Engineer: This antibody Fv covers a surface made mostly of strands on small ribosomal subunit protein bS6 from Katanobacteria.

The target sequence is: MKKYELMLIANIDLGEQGAKDFFVSVKDMIQKMEGAIVREDYWGKRKFAYEIKGKSEGFYSVLEVTLESASLADLKTKLNRTSGVVRYLITALAK

The starting antibody is: VH: QVQLKESGPGLVAPSQSLSITCTVSGFSLRRKGVNWVRQPPEKGLEWLGMIIGPIFVEYNSALKSRLSITKDNSKSQVFLKMNSLQTDDTARYYCAMQESSEDLAYWGQGTLVTVSA VL: NIMMTQSPSSLAVSAGEKVTMSCKSSQSLYSPLPQKNRLAWYQQKPGQSPKLLIYWASTRASGVPDRFTGSGSGTDFTLTINSVQTEDLAVYYCHQDYSESTFGGGTKLEIK

This is the structural model for those sequences.
């Protein structure tokens, strides 16, 4: 099991509460994979440098999480199927 | 109100094992991590390890072979075990909780463990 | 492991003076996704547990007076107390969790 940093960008059309609810659902996915949420930093609404999927803004949250390396692929698959996600970035923390 | 309290044996003979219990309140061990830190008398702080979630544990690599961190979520307790004690393991042992967006924001008072014949 | 080197090991100042202390890491503590340096400062008063002062190099923890400021990035970090109070008598530790957690050796602050 390793630590990862995860940036989530939710669609602006969800509204702030909808984005927060979405971020809770991602935390629930991680916990169901026997992971944990070490840190959570909600950035709120930020402008993009370029339009993404026809939008110029999104809601940002940055998490530090624990996950098995094998669960990382399953998390990516679930995020890729979620219509509320504009983008996500995942990097392993140095050990 | 977040609180952590360490309870340990006080005095332990060399070559024996140390067991310390951290009892927590005001937060869920299911969601928040607990770290162990020790401080020898008149010396600095040394991180020992942390436990978070159902299965994640991380240890100080220099001490890993002697350490075990476990917990009981239903009792709100975290357990530190250290084997093969020597006199230089004499220290005040703290447990501390990492707040969501902060570092180790909440600390117990610590418990002094003396390793002496 | 990332080594954390604090200087000076001790210093003494009069109340009201400005104090600066250094923490240097053997590796960069900057994490690109959160866009933060994984560096914290702790205060430990005599006979007390450590208290978090600063996290992410420059963010004050809840309830910490604004006379405490953290600065720096990468490998070089500074804690500044802009008008030292008598209750600031303590040892100050820096801490990183970019990798396996480590603390610096501490800087002891005394009030003349």

What is that surface like?

Analyst: It mixes charged residues, including Lys3, Glu5, Arg39 and Asp41, with nonpolar patches at Ala36 and Val38 and at Met7 and Leu89. Numbering runs sequentially along each chain, without an antibody scheme. All structures and binding outcomes here are computed predictions, not measurements.

Engineer: Light-chain Tyr98 rests against target Ala94. What's the verdict on Y98V?

Analyst: Unfavourable, with weaker predicted binding. Valine makes no steady target contact, and the antibody sits differently. The shorter side chain probably cannot reach as far as the ring. The starting design remains the current lead.

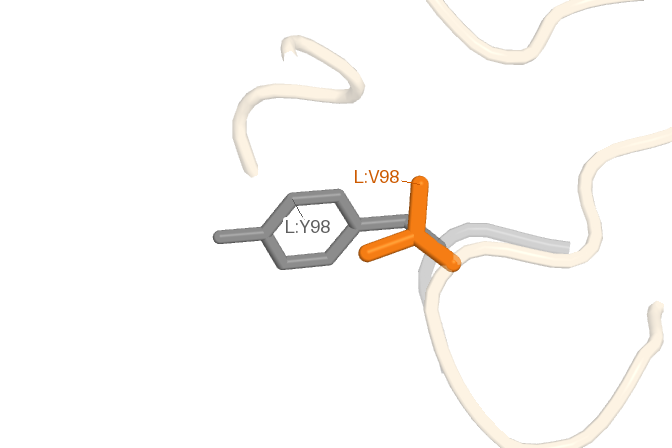
Light-chain Y98V, with the old binder laid onto the new pose, shows the old side chain in gray and the new in orange, with no target residue (blue elsewhere) near enough to draw. The close-ups each come from a single predicted structure, whose polar contacts are dashed; the description keeps to bonds found in a majority of the models.

Engineer: Heavy-chain Ile52 packs against target Ala36 and Val38. Characterise the binding outcome of I52T.

Analyst: Severely impaired binding is predicted. The antibody has no reliable placement, so new contacts are unknown. Threonine keeps the branching but is smaller and polar, which likely suits this nonpolar patch poorly.

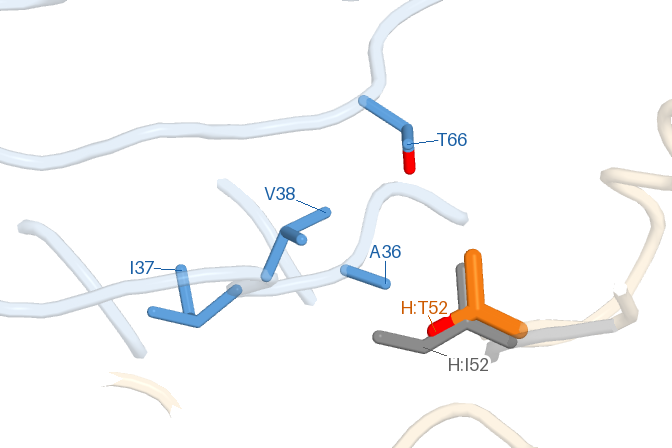
Heavy-chain I52T is overlaid on the earlier pose beside target Ala36, Val38 and Thr66.

Engineer: Light-chain Pro34 lies against target Glu5. Is P34K an upgrade?

Analyst: No, a large predicted downgrade, with no dependable binding pose. Lysine could in principle pair with that glutamate, but its long side chain may not fit here.

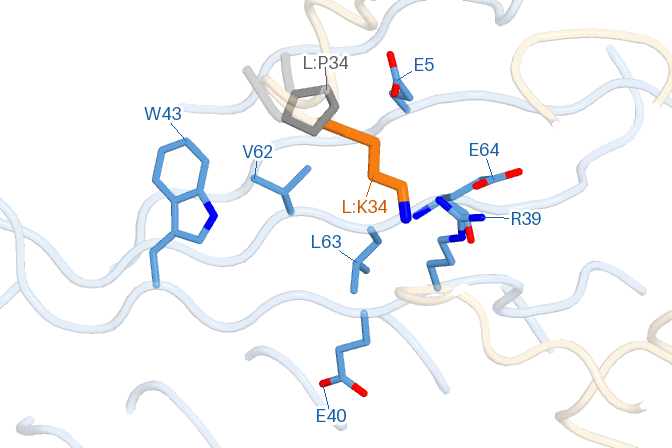
Light-chain P34K is overlaid on the earlier pose near target Glu5, Arg39, Trp43 and Val62.

Engineer: Light-chain Leu33 contacts target Glu5, Met7 and Leu89. Would you expect L33G to loosen the antibody's hold?

Analyst: Yes, the predicted hold loosens greatly, and the pose becomes uncertain. Glycine probably leaves the nonpolar patch uncovered and makes the loop more flexible.

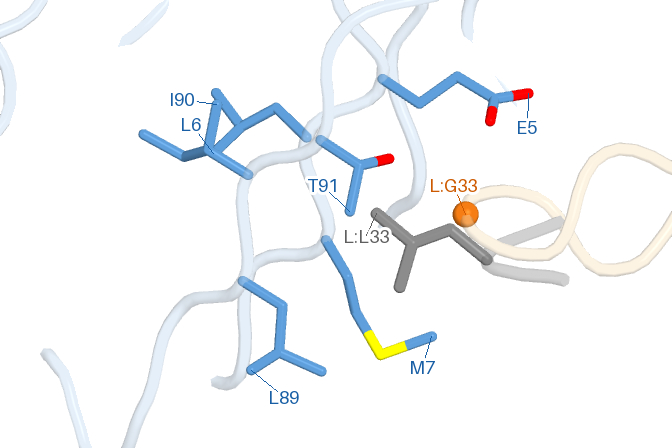
Light-chain L33G is overlaid on the earlier pose beside target Glu5, Met7 and Leu89.

Engineer: Back to light-chain Pro34, against target Glu5. True or false: the P34S design binds less tightly than the current lead.

Analyst: False; it is predicted to bind more tightly. Serine hydrogen-bonds to target Glu5, and light-chain Lys36 gains a salt bridge with target Asp41. A small donor seems to suit the carboxylate, and removing proline may let the loop adjust. This becomes the current lead.

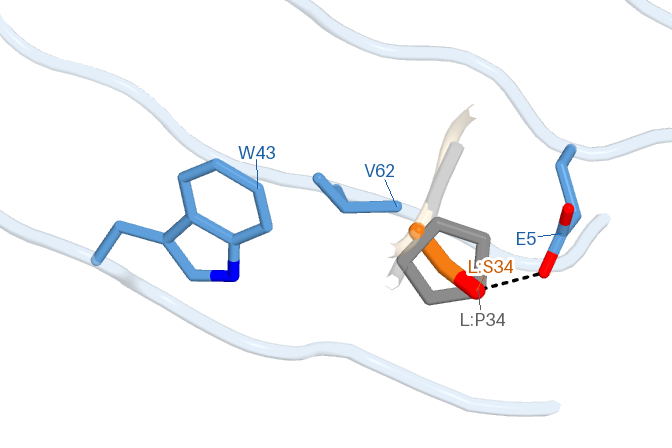
Light-chain P34S is shown with target Glu5, Trp43 and Val62.

Engineer: Heavy-chain Gln98 grazes target Val38 and Arg39, while heavy-chain Ser101 grazes Arg39 and Glu40. If Q98E and S101Q were the only differences from the current lead, would binding remain the same?

Analyst: No, it is predicted to fall sharply, leaving no trustworthy pose. A charge beside target Val38 could be costly, or the larger glutamine could crowd the loop. The two effects cannot be separated.

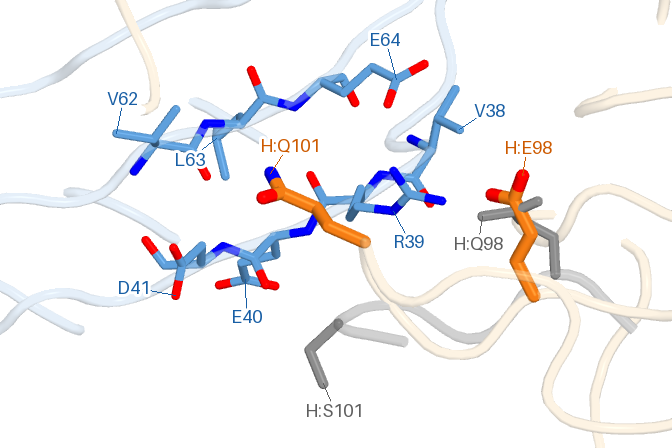
Heavy-chain Q98E and S101Q are overlaid on the earlier pose near target Val38, Arg39 and Glu40.

Engineer: Take heavy-chain Gln98 alone, with its faint contact to target Val38 and Arg39. What's the verdict on Q98L?

Analyst: Favourable: predicted binding improves. Leucine packs against target Val38, plausibly a better match than a polar amide. Light-chain Leu33 also trades contacts with target Ile90 and Thr91 for Leu6. The current lead now carries heavy-chain Q98L and light-chain P34S.

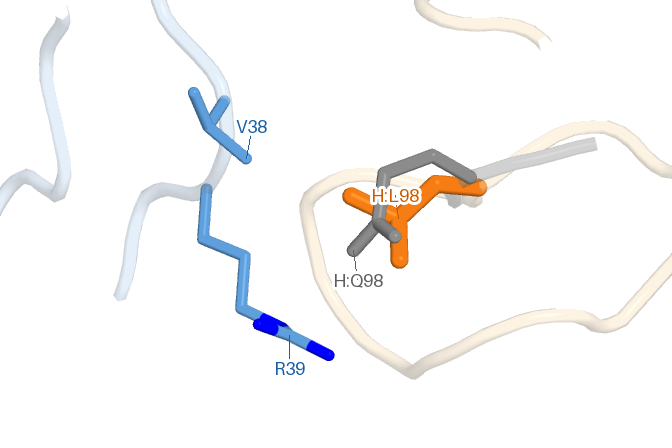
Heavy-chain Q98L is shown with target Val38 and Arg39.

Engineer: Light-chain Leu33 now touches target Glu5, Leu6, Met7 and Leu89. Characterise the outcome of L33N.

Analyst: Greatly impaired binding is predicted, and the antibody cannot be placed with confidence. Asparagine is near leucine in size but polar. Together with the glycine result, that suggests this site needs nonpolar bulk.

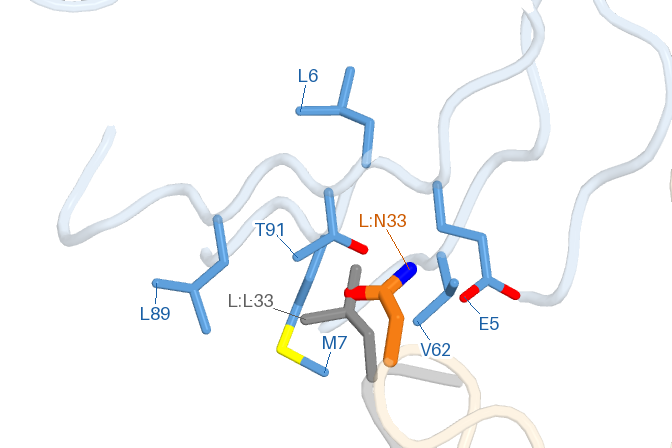
Light-chain L33N is overlaid on the earlier pose beside target Glu5, Leu6, Met7 and Leu89.

Engineer: Heavy-chain Arg31 brushes target Gln31 and Ile37, and light-chain Lys36 forms a salt bridge with target Asp41. Is heavy-chain R31V with light-chain K36S an upgrade?

Analyst: No, a predicted downgrade. Valine only brushes target Ile37, serine has no steady contact, and heavy-chain Glu102 loses its backbone hydrogen bond to target Arg39. The missing salt bridge is a plausible cause, though neither substitution is isolated.

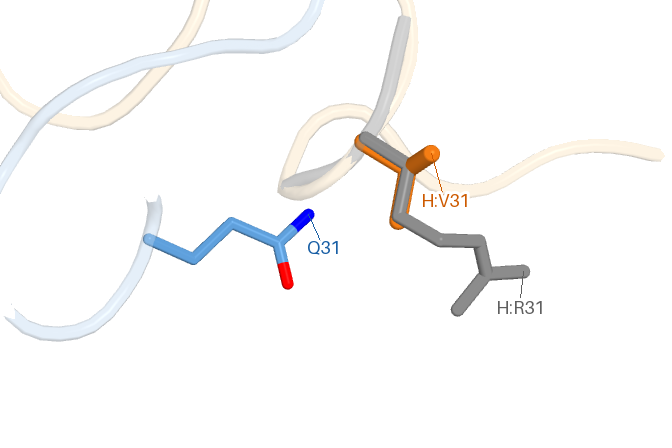
Heavy-chain R31V is shown with target Gln31.

Engineer: Heavy-chain Ile52 still covers target Ala36 and Val38. Would you expect I52E to loosen the hold?

Analyst: Yes, the modelled hold is far looser, with no settled pose. Burying a carboxylate against nonpolar side chains is probably costly. As with threonine, the patch appears to reject polarity.

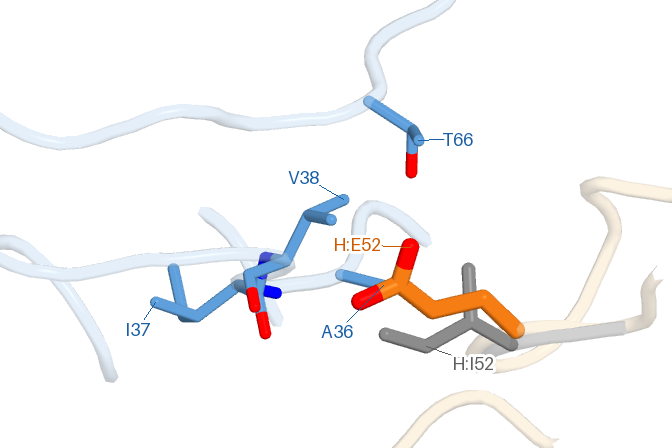
Heavy-chain I52E is overlaid on the earlier pose beside target Ala36, Val38 and Thr66.

Engineer: Heavy-chain Glu99 has no steady target contact, and light-chain Ser34 hydrogen-bonds to target Glu5. True or false: heavy-chain E99K with light-chain S34T binds less tightly than the current lead.

Analyst: True, it is predicted to bind less tightly. Lysine finds no steady partner, and threonine rests against target Glu5 and Val62 without the hydrogen bond. Heavy-chain Ser100 loses its backbone bond to target Glu40, heavy-chain Asp103 loses its salt bridge with target Arg39, and light-chain Leu33 repacks. The charge reversal may disturb the heavy-chain loop, or threonine's methyl may misdirect its hydroxyl.

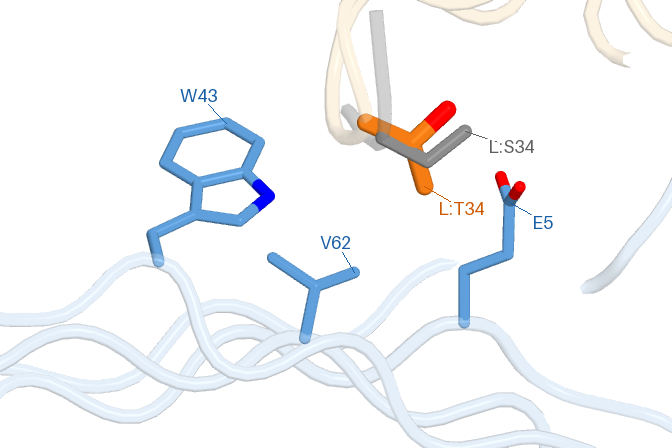
Light-chain S34T is shown with target Glu5, Trp43 and Val62.

Engineer: Light-chain Leu33 covers target Glu5, Leu6, Met7 and Leu89, and light-chain Tyr98 meets target Ala94. With L33V and Y98L as the only differences, would binding remain the same?

Analyst: No, computed binding drops steeply, and no reliable pose emerges. Both replacements are nonpolar but smaller, so lost reach may matter. That fits the earlier results at both positions without singling out either.

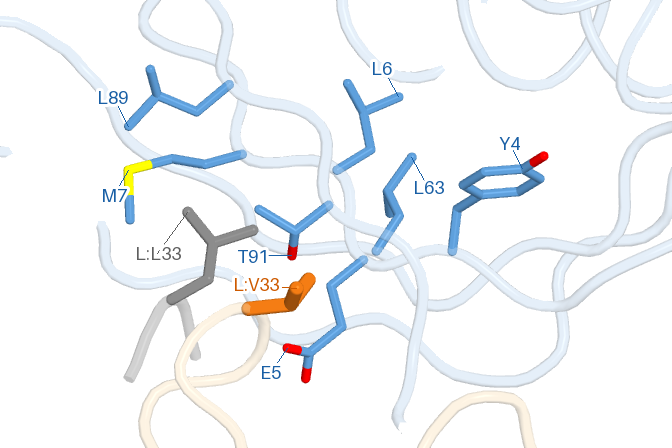
Light-chain L33V is overlaid on the earlier pose near target Glu5, Leu6, Met7 and Leu89.

Engineer: Heavy-chain Gly53 just reaches target Ala36. Heavy-chain Ser100 lies against target Arg39 and hydrogen-bonds backbone to backbone with Glu40. What's the verdict on G53N with S100K?

Analyst: Unfavourable, with much weaker predicted binding. Asparagine only skims target Gly35 and Ala36, while lysine skims Arg39 and Glu40 without the backbone bond. Heavy-chain Pro54, Glu58 and Leu98 lose their interactions with target Glu34, Lys3 and Val38, respectively. Added bulk at either site may displace the heavy-chain loops, and target Arg39 may repel the lysine.

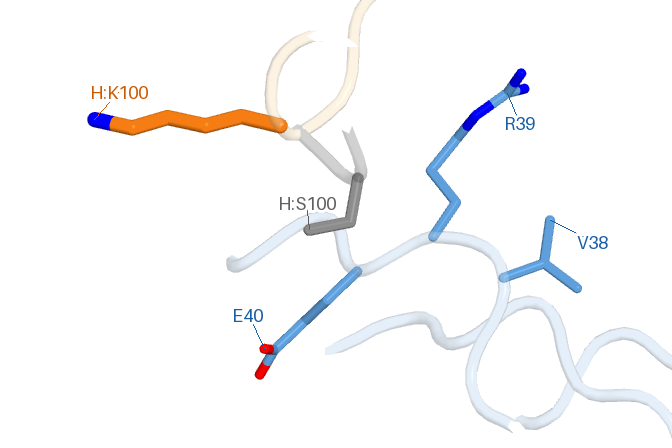
Heavy-chain S100K is shown with target Val38, Arg39 and Glu40.

Engineer: Heavy-chain Ile55 touches target Met1, and heavy-chain Phe56 touches Met1, Lys3 and Thr66. Is I55R with F56Y an upgrade?

Analyst: Yes, a predicted upgrade. Arginine keeps contact with target Met1 and adds packing and a salt bridge with Glu34. Tyrosine keeps the ring's contacts and adds target Lys2. Heavy-chain Ser100 gains another hydrogen bond to target Glu40, although heavy-chain Leu98 loses target Val38, and light-chain Arg38 and Tyr98 lose target Leu93 and Ala94. The new charge pair probably helps, but the credit is shared. Both substitutions join the current lead.

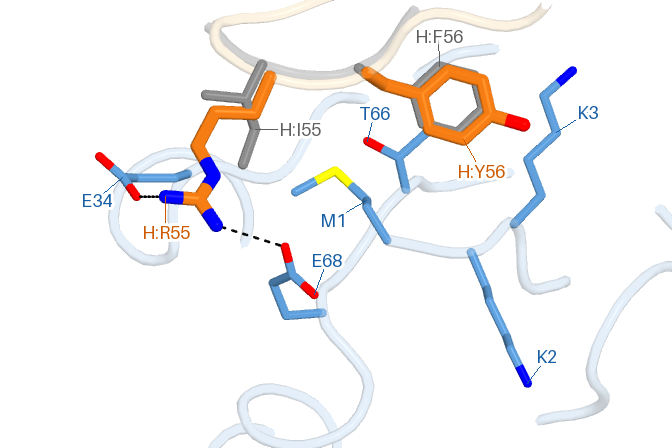
Heavy-chain I55R and F56Y are shown with target Met1, Lys2, Lys3, Glu34 and Thr66.

Engineer: Heavy-chain Tyr56 covers target Met1, Lys2, Lys3 and Thr66, and heavy-chain Glu102 makes a backbone hydrogen bond to target Arg39. Would you expect Y56F with E102D to loosen the hold?

Analyst: Yes, the predicted hold loosens. Phenylalanine touches the same residues, but aspartate scarcely reaches target Arg39. Heavy-chain Ser100 also loses its packing against that arginine and its extra bond to target Glu40. This points toward the shorter acid, although the missing hydroxyl could matter too. The current lead stays.

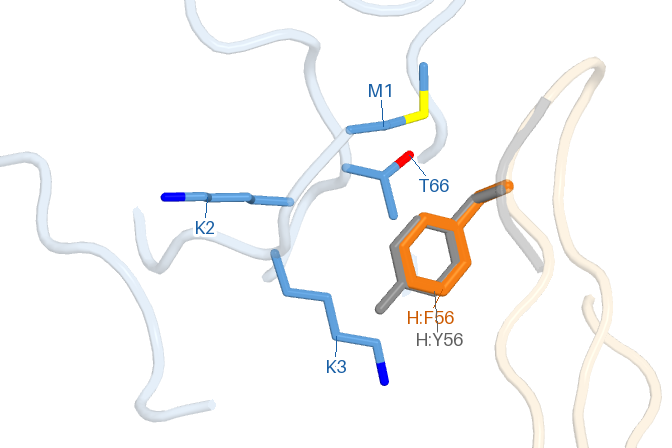
Heavy-chain Y56F is shown with target Met1, Lys2, Lys3 and Thr66.

Engineer: Which design is best overall?

Analyst: The one with light-chain P34S and heavy-chain I55R, F56Y and Q98L. It is predicted to bind far better than the start, with a confidently modelled interface.

Its sequence is: VH: QVQLKESGPGLVAPSQSLSITCTVSGFSLRRKGVNWVRQPPEKGLEWLGMIIGPRYVEYNSALKSRLSITKDNSKSQVFLKMNSLQTDDTARYYCAMLESSEDLAYWGQGTLVTVSA VL: NIMMTQSPSSLAVSAGEKVTMSCKSSQSLYSPLSQKNRLAWYQQKPGQSPKLLIYWASTRASGVPDRFTGSGSGTDFTLTINSVQTEDLAVYYCHQDYSESTFGGGTKLEIK

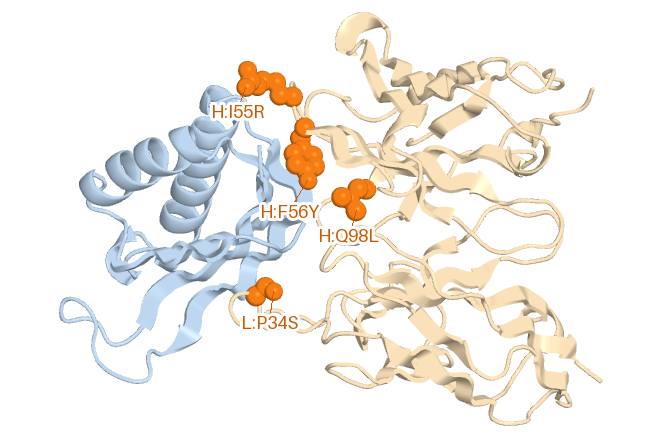
The whole final complex shows the target in pale blue, the binder in pale orange and the substituted side chains as orange spheres.

Engineer: What does this target want from a binder?

Analyst: The predictions favour two nonpolar anchors: heavy-chain Ile52 on target Ala36 and Val38, and light-chain Leu33 on target Met7 and Leu89. They also favour leucine at heavy-chain 98, although its packing does not persist in the final model, and tyrosine over valine at light-chain 98.

Around these, they favour matched polar partners. Target Glu5 takes hydrogen bonds from light-chain Ser31 and Ser34 and a salt bridge from light-chain Arg38. Target Asp41 pairs with light-chain Lys36, and target Glu34 with heavy-chain Arg55, beside an aromatic ring at heavy-chain 56 that covers the target's first residues. Target Arg39 is met by heavy-chain Glu102 and Asp103 and light-chain Asp97, while the small heavy-chain Ser100 bonds to the backbone of target Glu40.

The predictions argue against shrinking either anchor, making it polar, or placing lysine at light-chain 34 merely because an acid is nearby. Less certainly, since those substitutions come in pairs, they discourage lysine at heavy-chain 99 or 100 and shorter side chains at heavy-chain 102 or light-chain 36.